# Nanobody substitutions against a Fibrobacter DUF985 protein

The target was a DUF985 domain-containing protein from Fibrobacter: MTAQIPEQLILNAKRECMHACPPIPNDPALVAELSEEEAYEAAKGQEFGMYLFTSACWRKYVGTWEIKDGKFYLIKLEGKYKLLKDEPVHATWVTGTIVVPQGEMVHYIHMGFSSIYEKELHIKIEAGMVVEQKVIDNADKIKEYSESGGFWF

The starting binder was a 124-residue nanobody: EVQLLESGGGEVQPGGSLRLSCAASGFTVGLHIMSWYRQAPGKQREWVSTIDWLGNTHYAESVKGRFTISRDNAKNTLYLQMSSLRAEDTAVYYCATSRTFYLPPPPHIPFDYWGQGTLVTVKP

A model of the two together, with the target as the first chain:
Amino acid sequence: MTAQIPEQLILNAKRECMHACPPIPNDPALVAELSEEEAYEAAKGQEFGMYLFTSACWRKYVGTWEIKDGKFYLIKLEGKYKLLKDEPVHATWVTGTIVVPQGEMVHYIHMGFSSIYEKELHIKIEAGMVVEQKVIDNADKIKEYSESGGFWF
Amino acid sequence: EVQLLESGGGEVQPGGSLRLSCAASGFTVGLHIMSWYRQAPGKQREWVSTIDWLGNTHYAESVKGRFTISRDNAKNTLYLQMSSLRAEDTAVYYCATSRTFYLPPPPHIPFDYWGQGTLVTVKP
Repeated sequence: MTAQIPEQLILNAKRECMHACPPIPNDPALVAELSEEEAYEAAKGQEFGMYLFTSACWRKYVGTWEIKDGKFYLIKLEGKYKLLKDEPVHATWVTGTIVVPQGEMVHYIHMGFSSIYEKELHIKIEAGMVVEQKVIDNADKIKEYSESGGFWF
Repeated sequence: EVQLLESGGGEVQPGGSLRLSCAASGFTVGLHIMSWYRQAPGKQREWVSTIDWLGNTHYAESVKGRFTISRDNAKNTLYLQMSSLRAEDTAVYYCATSRTFYLPPPPHIPFDYWGQGTLVTVKP
């Protein structure tokens, strides 16, 4: 399994990589699934282009999300799915934790979002509302990975 | 509070079929990665199958073609349809999920929540 193209997060007017994949809504008034031909044509004008249809993107889309005024929004989809709204959609269907890597990458892992950074910003979302943010120092995780010879259990 | 409750296990003859259910509460099954694992006596827990929020399914080679993972979002329930059962399929079967939206390969997903399991016994 290849390392994956991250979701994108706009946080404090800055674009960050998001090492989490919140679900997109299963609502045809909000999101359309494109035919293979439509998706290929749309990808020609999109940031990630044809990489969206490689092993680096098994989900065949990349979302751009935003945190603004304590709320979590979906603002753009690229690839096989198209957002049918021109304005940000409050992501009320999302409850869970999203992860933003911070600092330097210490261990590259060619699998999903598994590469280990010095720190992680964890943002807890409840029904589209930001309820907690905290920075996790990965010092112990880095030590455990190094001592395990590169295996996690 | 997240809870997962497996059911549908039992004794079956080789070549038989069973359908396992995992009733979920405290979260929406269709919005999360859901997996089945199994653990035979004296062995490590083994990944069986995964379904993601897009409906994509993945299977361990040992069960591919014989097992089918599915879900019913209206009932908030995950299923595992098992057919062509063999003695080596005897195990306690668990369903699992996470509140963190990870995207690793299925065998290494760091799941936070597990059911108590349901026993499947395939007679010799």

The site combined a proline-rich target loop (A20 to I24), a stretch running into a strand (W93 to T97), the aromatics W58 and Y61, and a loop around M111 and F113 near the N-terminus. The nanobody reached it with all three of its binding loops, CDR1, CDR2 and CDR3.

Residues are numbered sequentially along each chain, without an antibody scheme. All structures and binding effects here were predicted by computation, and none is an experimental finding. Each mutant was made from, and compared with, the best design so far, called the parent.

## W53I

In the binder's CDR2, W53 lay against target C21 and P23 and hydrogen-bonded to Y61. With W53I in place, predicted binding fell sharply, and the mutant could not be placed reliably on the target. Isoleucine has neither tryptophan's broad ring nor its side-chain NH, and either loss may have mattered.

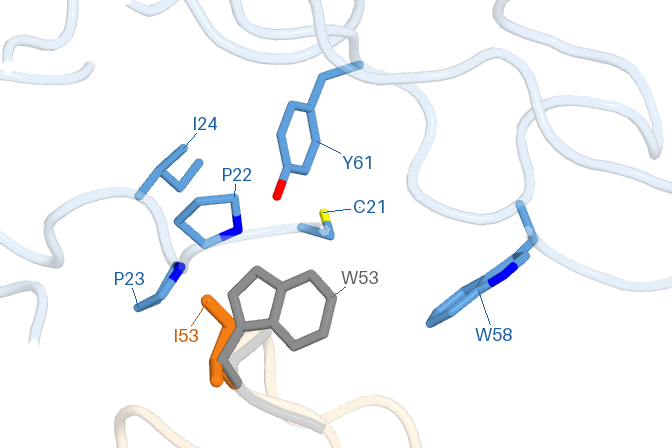
W53I laid onto the parent's pose, with the old side chain gray, the new one orange, and target residues including C21, P23 and Y61 blue. Only one of the repeated predictions is pictured each time, with dashes for its possible hydrogen bonds; the discussion ignores those that don't recur across predictions.

## L31F+L54V+L103M

Binder L31 touched target P23 and W93, binder L54 touched I24 and Y61, and binder L103 touched C21, W58 and F113. For this mutant, binding was expected to be far weaker than the parent's. No dependable complex emerged, so the damage could not be traced to any one substitution.

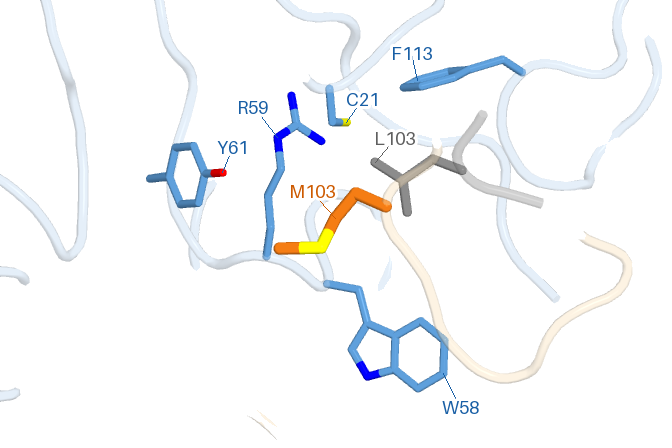
L103M beside target C21, W58, R59, Y61 and F113.

## V29I

V29, in CDR1, had no consistent contact with the target. The V29I mutant was predicted to bind better and became the parent. I29 made no lasting contact either, although binder L103 now reached target G112. The extra carbon may have adjusted how CDR1 sat, but the contacts did not clearly explain the gain.

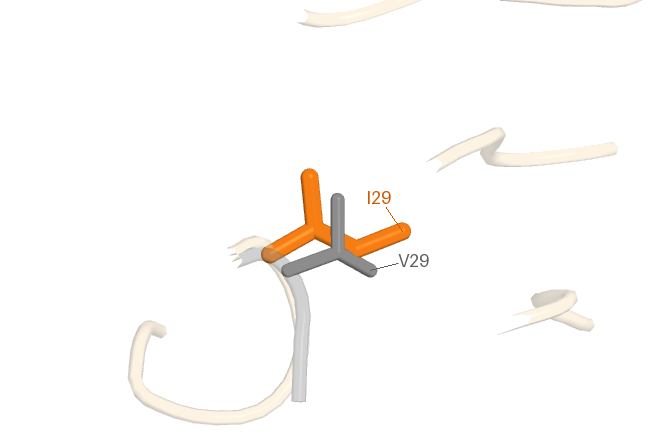
V29I, with no target residue close enough to be drawn.

## R99T+P107Y

In CDR3, R99 made a backbone-to-backbone hydrogen bond with target T97, and P107 rested on target M111. For R99T+P107Y, the predicted strength of binding persisted, and the parent was kept. T99 preserved the bond, which needs no particular side-chain atoms, while Y107 met target M1 instead, perhaps an even trade between methionines.

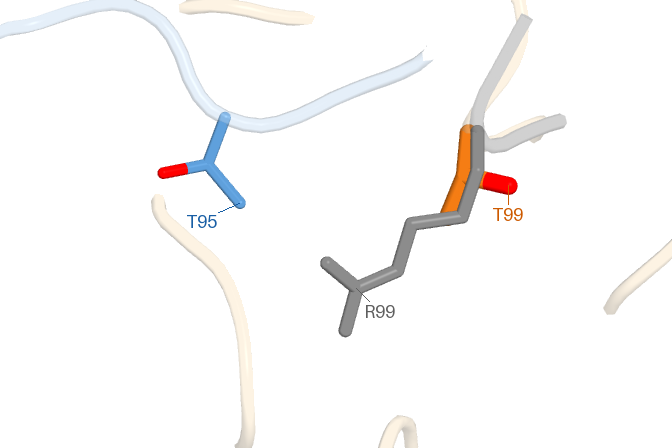
R99T beside target T95.

## L31M+L103I+H108W

In this parent, L31 touched target P23, L103 sat among target Q4, C21, W58, G112 and F113, and H108 met target W152 and F153. With all three substitutions in place, modelled binding fell steeply. The mutant had no trustworthy placement from which to read a cause, and it was dropped.

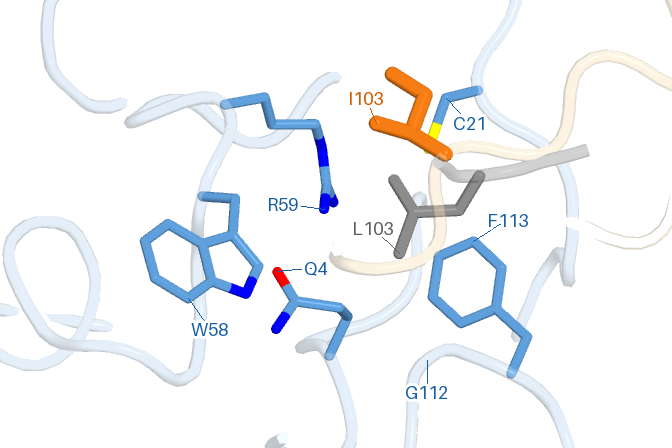
L103I among target Q4, C21, W58, R59, G112 and F113.

## L103I

Here binder L103 was changed alone, in its niche by target C21, W58 and F113. Binding was expected to be far weaker than the parent's, again without a reliable complex. This substitution was therefore sufficient for a large loss. Isoleucine matches leucine in size but branches closer to the backbone, so shape was the likely problem.

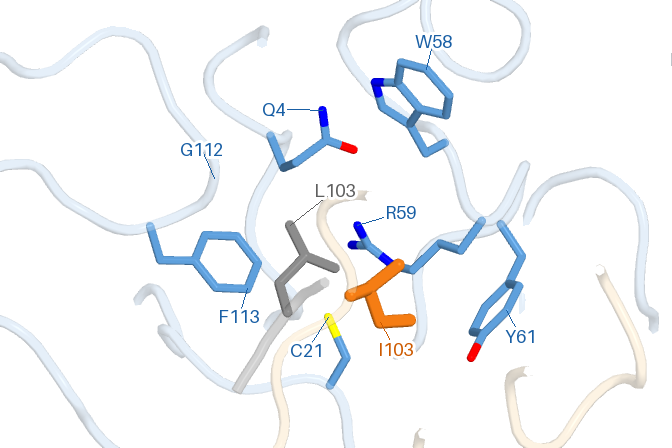
L103I with nearby target residues, including C21, W58, Y61 and F113.

## T100L+P104V+P105Y

Within CDR3, T100 contacted target T97, while P104 grazed target W58 and P105 leaned on it. This mutant was predicted to bind worse. L100 kept its partner, V104 only skimmed target M1 and the M111 to S114 loop, and Y105 moved to M1. Binder L103 exchanged target G112 for R59. Removing two prolines may have loosened CDR3, though no substitution was isolated.

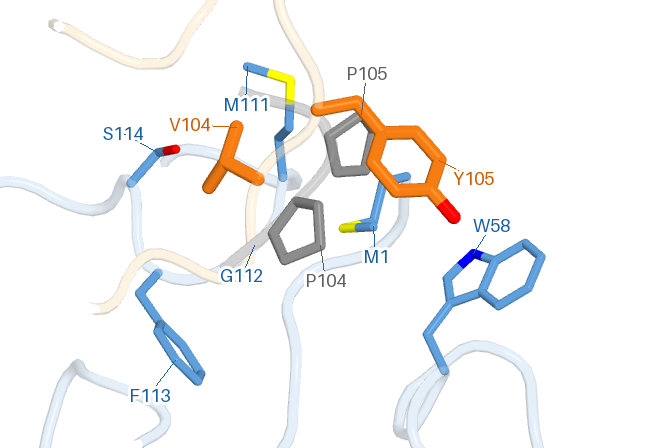
P104V+P105Y beside target M1, W58 and M111 to S114.

## F101M+P105V+H108Y

Binder F101 sat between target segments C21 to P23 and V94 to T97, its backbone hydrogen-bonded to those of C21 and T97. Binder P105 touched target W58, and H108 touched target W152 and F153. For this mutant, computed binding strength shrank drastically, leaving no credible bound arrangement. Losing the well-enclosed F101 ring was a plausible but unproven cause.

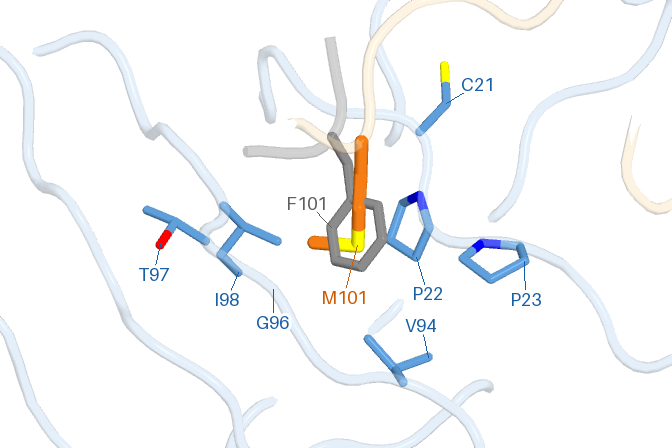
F101M among target C21 to P23, V94 and G96 to I98.

## T100H+P107Q+H108F

Binder T100 lay on target T97, P107 on target M111, and H108 on target W152 and F153. With these substitutions in place, predicted binding stayed level, and the parent remained. H100 still met T97, Q107 had no steady partner, and F108 settled against target M1, M111 and F153. Either these positions were tolerant, or gains offset losses.

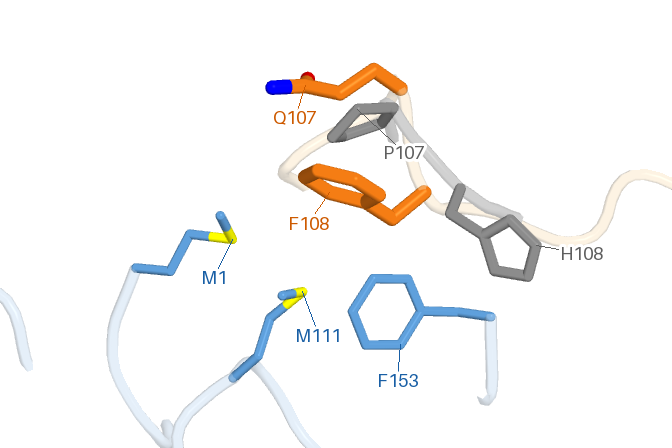
H108F+P107Q near target M1, M111 and F153, with the parent laid onto the mutant's pose.

## L103H+P104N

Binder L103 contacted target Q4, C21, W58, G112 and F113, whereas its neighbour P104 only brushed W58. For L103H+P104N, binding was expected to be stronger than the parent's, and both substitutions were carried forward.

H103 retained target Q4, C21 and F113. N104 hydrogen-bonded to target S114 and the backbone of F113, and binder P105 and H108 gained target M111. An amide offers polar groups that proline's ring lacks, which may have helped engage this loop, but the credit belonged to the pair.

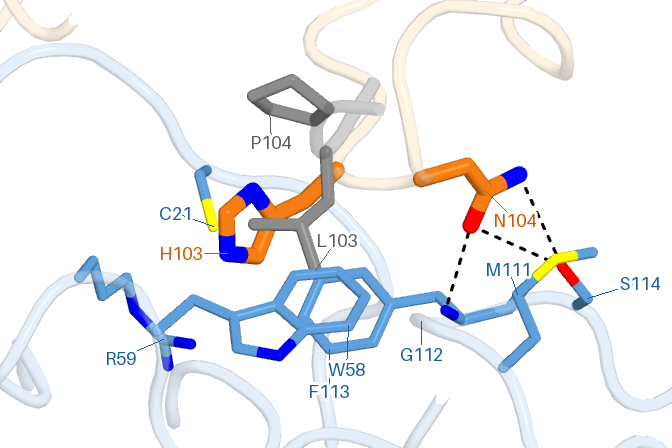
L103H+P104N beside target C21, W58, R59 and M111 to S114.

## F101T+N104I

Binder F101 bridged the target's proline-rich loop and T97 strand, while N104 bonded to target F113 and S114. This mutant was predicted to bind far worse and could not be positioned with confidence. Threonine would fill little of the ring's space, and isoleucine cannot form side-chain hydrogen bonds, so both could have contributed.

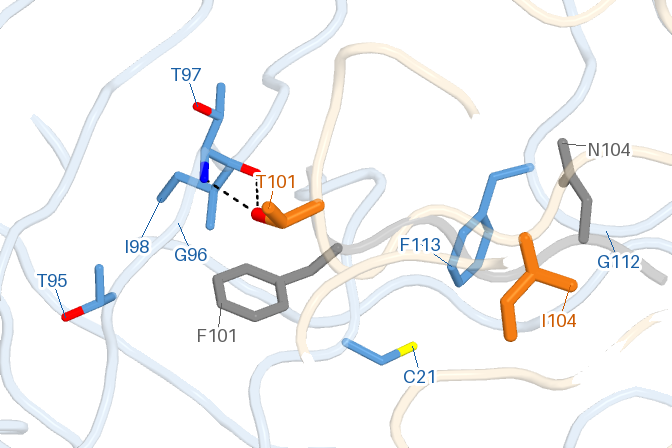
F101T+N104I near target C21, T95 to I98, G112 and F113.

## R99K+N104Y

Binder R99 held the backbone of target T97, and N104 held target F113 and S114. For R99K+N104Y, modelled binding strength shrank. K99 lost steady contact, and Y104 lay against target Q4 and G112 without the former hydrogen bonds. Binder T100 also lost its contact with T97, and F101 its backbone bond there. A weaker hold on the strand probably outweighed additions such as a hydrogen bond from binder N56 to target Y81.

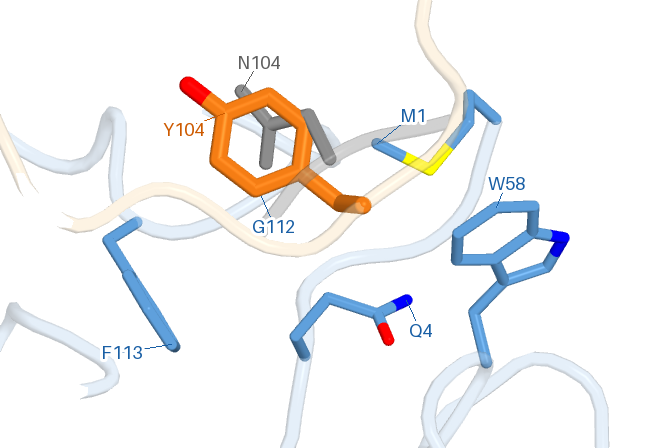
N104Y near target M1, Q4, W58, G112 and F113, with the parent laid onto the mutant's pose.

## L31A+T100Q+F101L

Binder L31 touched target P23 and W93, T100 touched target T97, and F101 lay between the target's loop and strand. With these substitutions in place, predicted binding fell heavily, and no convincing complex formed. Every mutant lacking F101 had fared this way, suggesting a need for the ring, although each carried other changes.

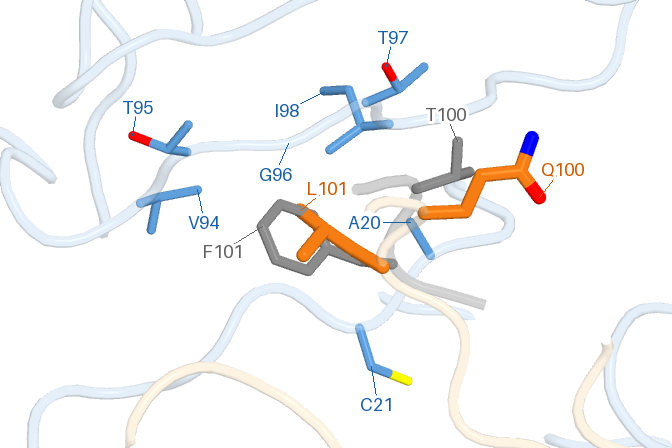
F101L+T100Q beside target A20, C21 and V94 to I98.

## H32Y+H58N+N104L

H32 in CDR1 only grazed target T95, H58 in CDR2 had no regular target partner, and N104 hydrogen-bonded to target F113 and S114. Binding was expected to be stronger than the parent's, and this mutant replaced it.

Y32 hydrogen-bonded to the T95 backbone, plausibly because tyrosine reaches farther than histidine. N58 still had no steady contact, and L104 rested on S114. Binder F101 gained target A20 and I98, and H103 gained target W58. The N104 hydrogen bonds thus appeared dispensable in this combination, though no single substitution could be credited.

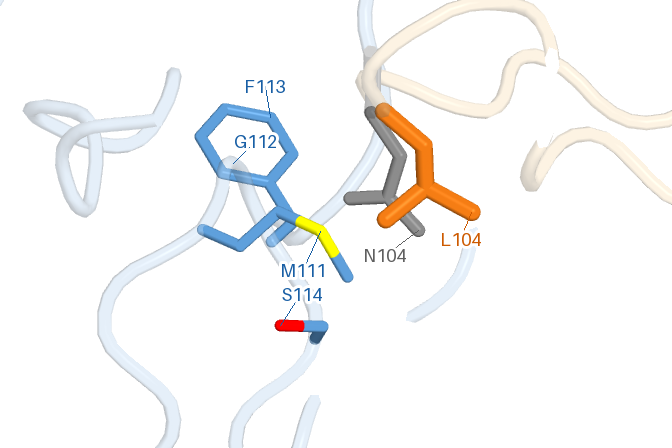
N104L beside target M111, G112, F113 and S114.

## H103L

Binder H103 now touched target Q4, C21, W58 and F113 and shared a backbone hydrogen bond with F113. The H103L mutant was predicted to bind about the same, so histidine stayed. Leucine kept the bond and swapped target C21 for R59. Unlike isoleucine, both residues are unbranched at the first side-chain carbon, which may have mattered more than polarity.

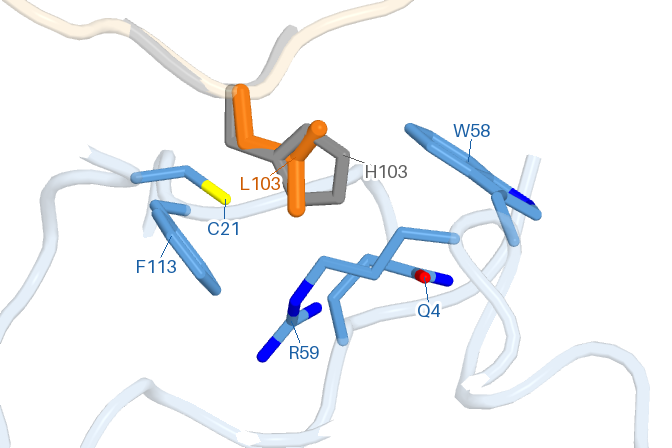
H103L among target Q4, C21, W58, R59 and F113.

## G30T+W53K+H108F

G30 in CDR1 had no stable target contact. Binder W53 engaged target C21, P23 and Y61, and H108 lay on target M111 and F153. For this mutant, predicted binding strength shrank. T30 found no partner, and F108 kept the same ones. K53 touched P23 and hydrogen-bonded to the C21 backbone, but the Y61 bond vanished, and binder L54 lost target I24 and Y61. This pointed, without proof, to disruption around CDR2.

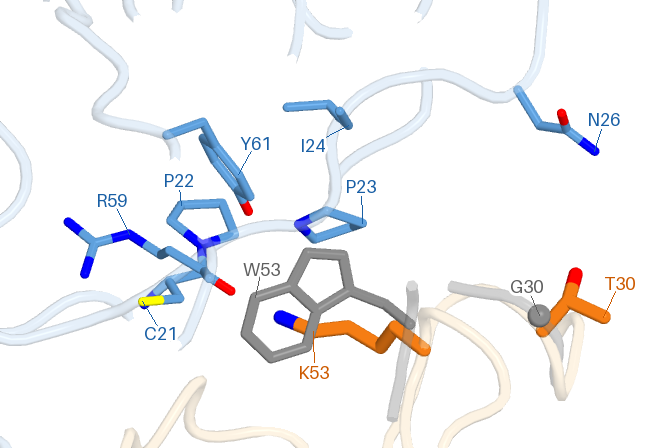
W53K+G30T near target C21 to I24, N26, R59 and Y61.

## R99E+H108Y

Binder R99 bonded through its backbone to target T97, and H108 contacted target M111 and F153. With R99E+H108Y in place, computed binding fell. Both new residues kept those contacts, which therefore did not explain the loss. The charge reversal or the larger ring might have been responsible.

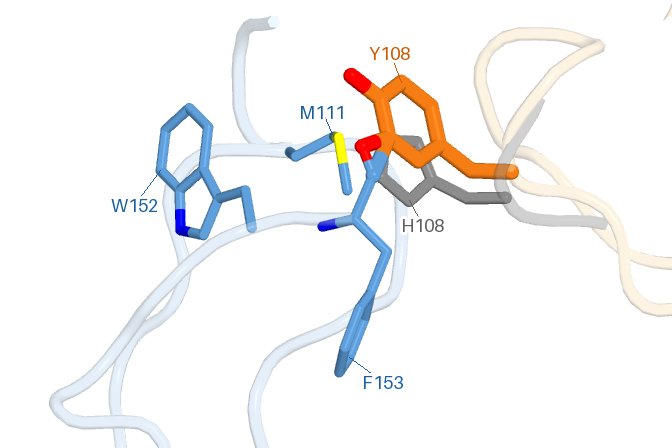
H108Y beside target M111, W152 and F153.

## V29I+H32Y+H58N+L103H+P104L

The best design overall carried these five substitutions: EVQLLESGGGEVQPGGSLRLSCAASGFTIGLYIMSWYRQAPGKQREWVSTIDWLGNTNYAESVKGRFTISRDNAKNTLYLQMSSLRAEDTAVYYCATSRTFYHLPPPHIPFDYWGQGTLVTVKP

It was predicted to bind far better than the starting nanobody, and its interface was modelled with confidence.

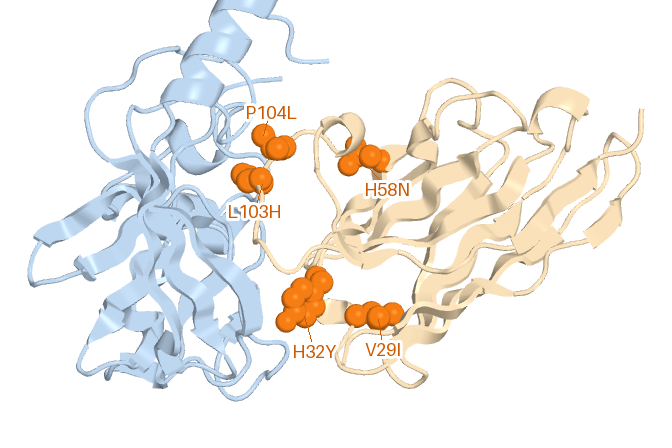
The final complex, with the target pale blue, the binder pale orange, and side chains that differ from the start as orange spheres.

## What the predictions favored

The predictions favored a binder with aromatic side chains against the target's proline-rich loop. Binder F101 bridged that loop and the T97 strand, while W53 linked it to target Y61, with the hydrophobic L31 and L54 alongside. Every mutant replacing either aromatic lost predicted binding, although only W53 was changed alone.

Backbone hydrogen bonds from binder positions 99, 101 and 103 appeared to secure CDR3. Position 103 accepted histidine or leucine beside target W58 and F113. Isoleucine was preferred to valine at binder position 29. Tyrosine at 32, and asparagine or leucine at 104, featured in improvements, but only alongside other substitutions. Positions 99, 100, 107 and 108 tolerated some changes without a net gain.

The predictions argued most directly against isoleucine at binder position 53 or 103. Less directly, they argued against removing F101, replacing both P104 and P105 at once, combining R99E with H108Y, or loosening CDR3's hold on target T97.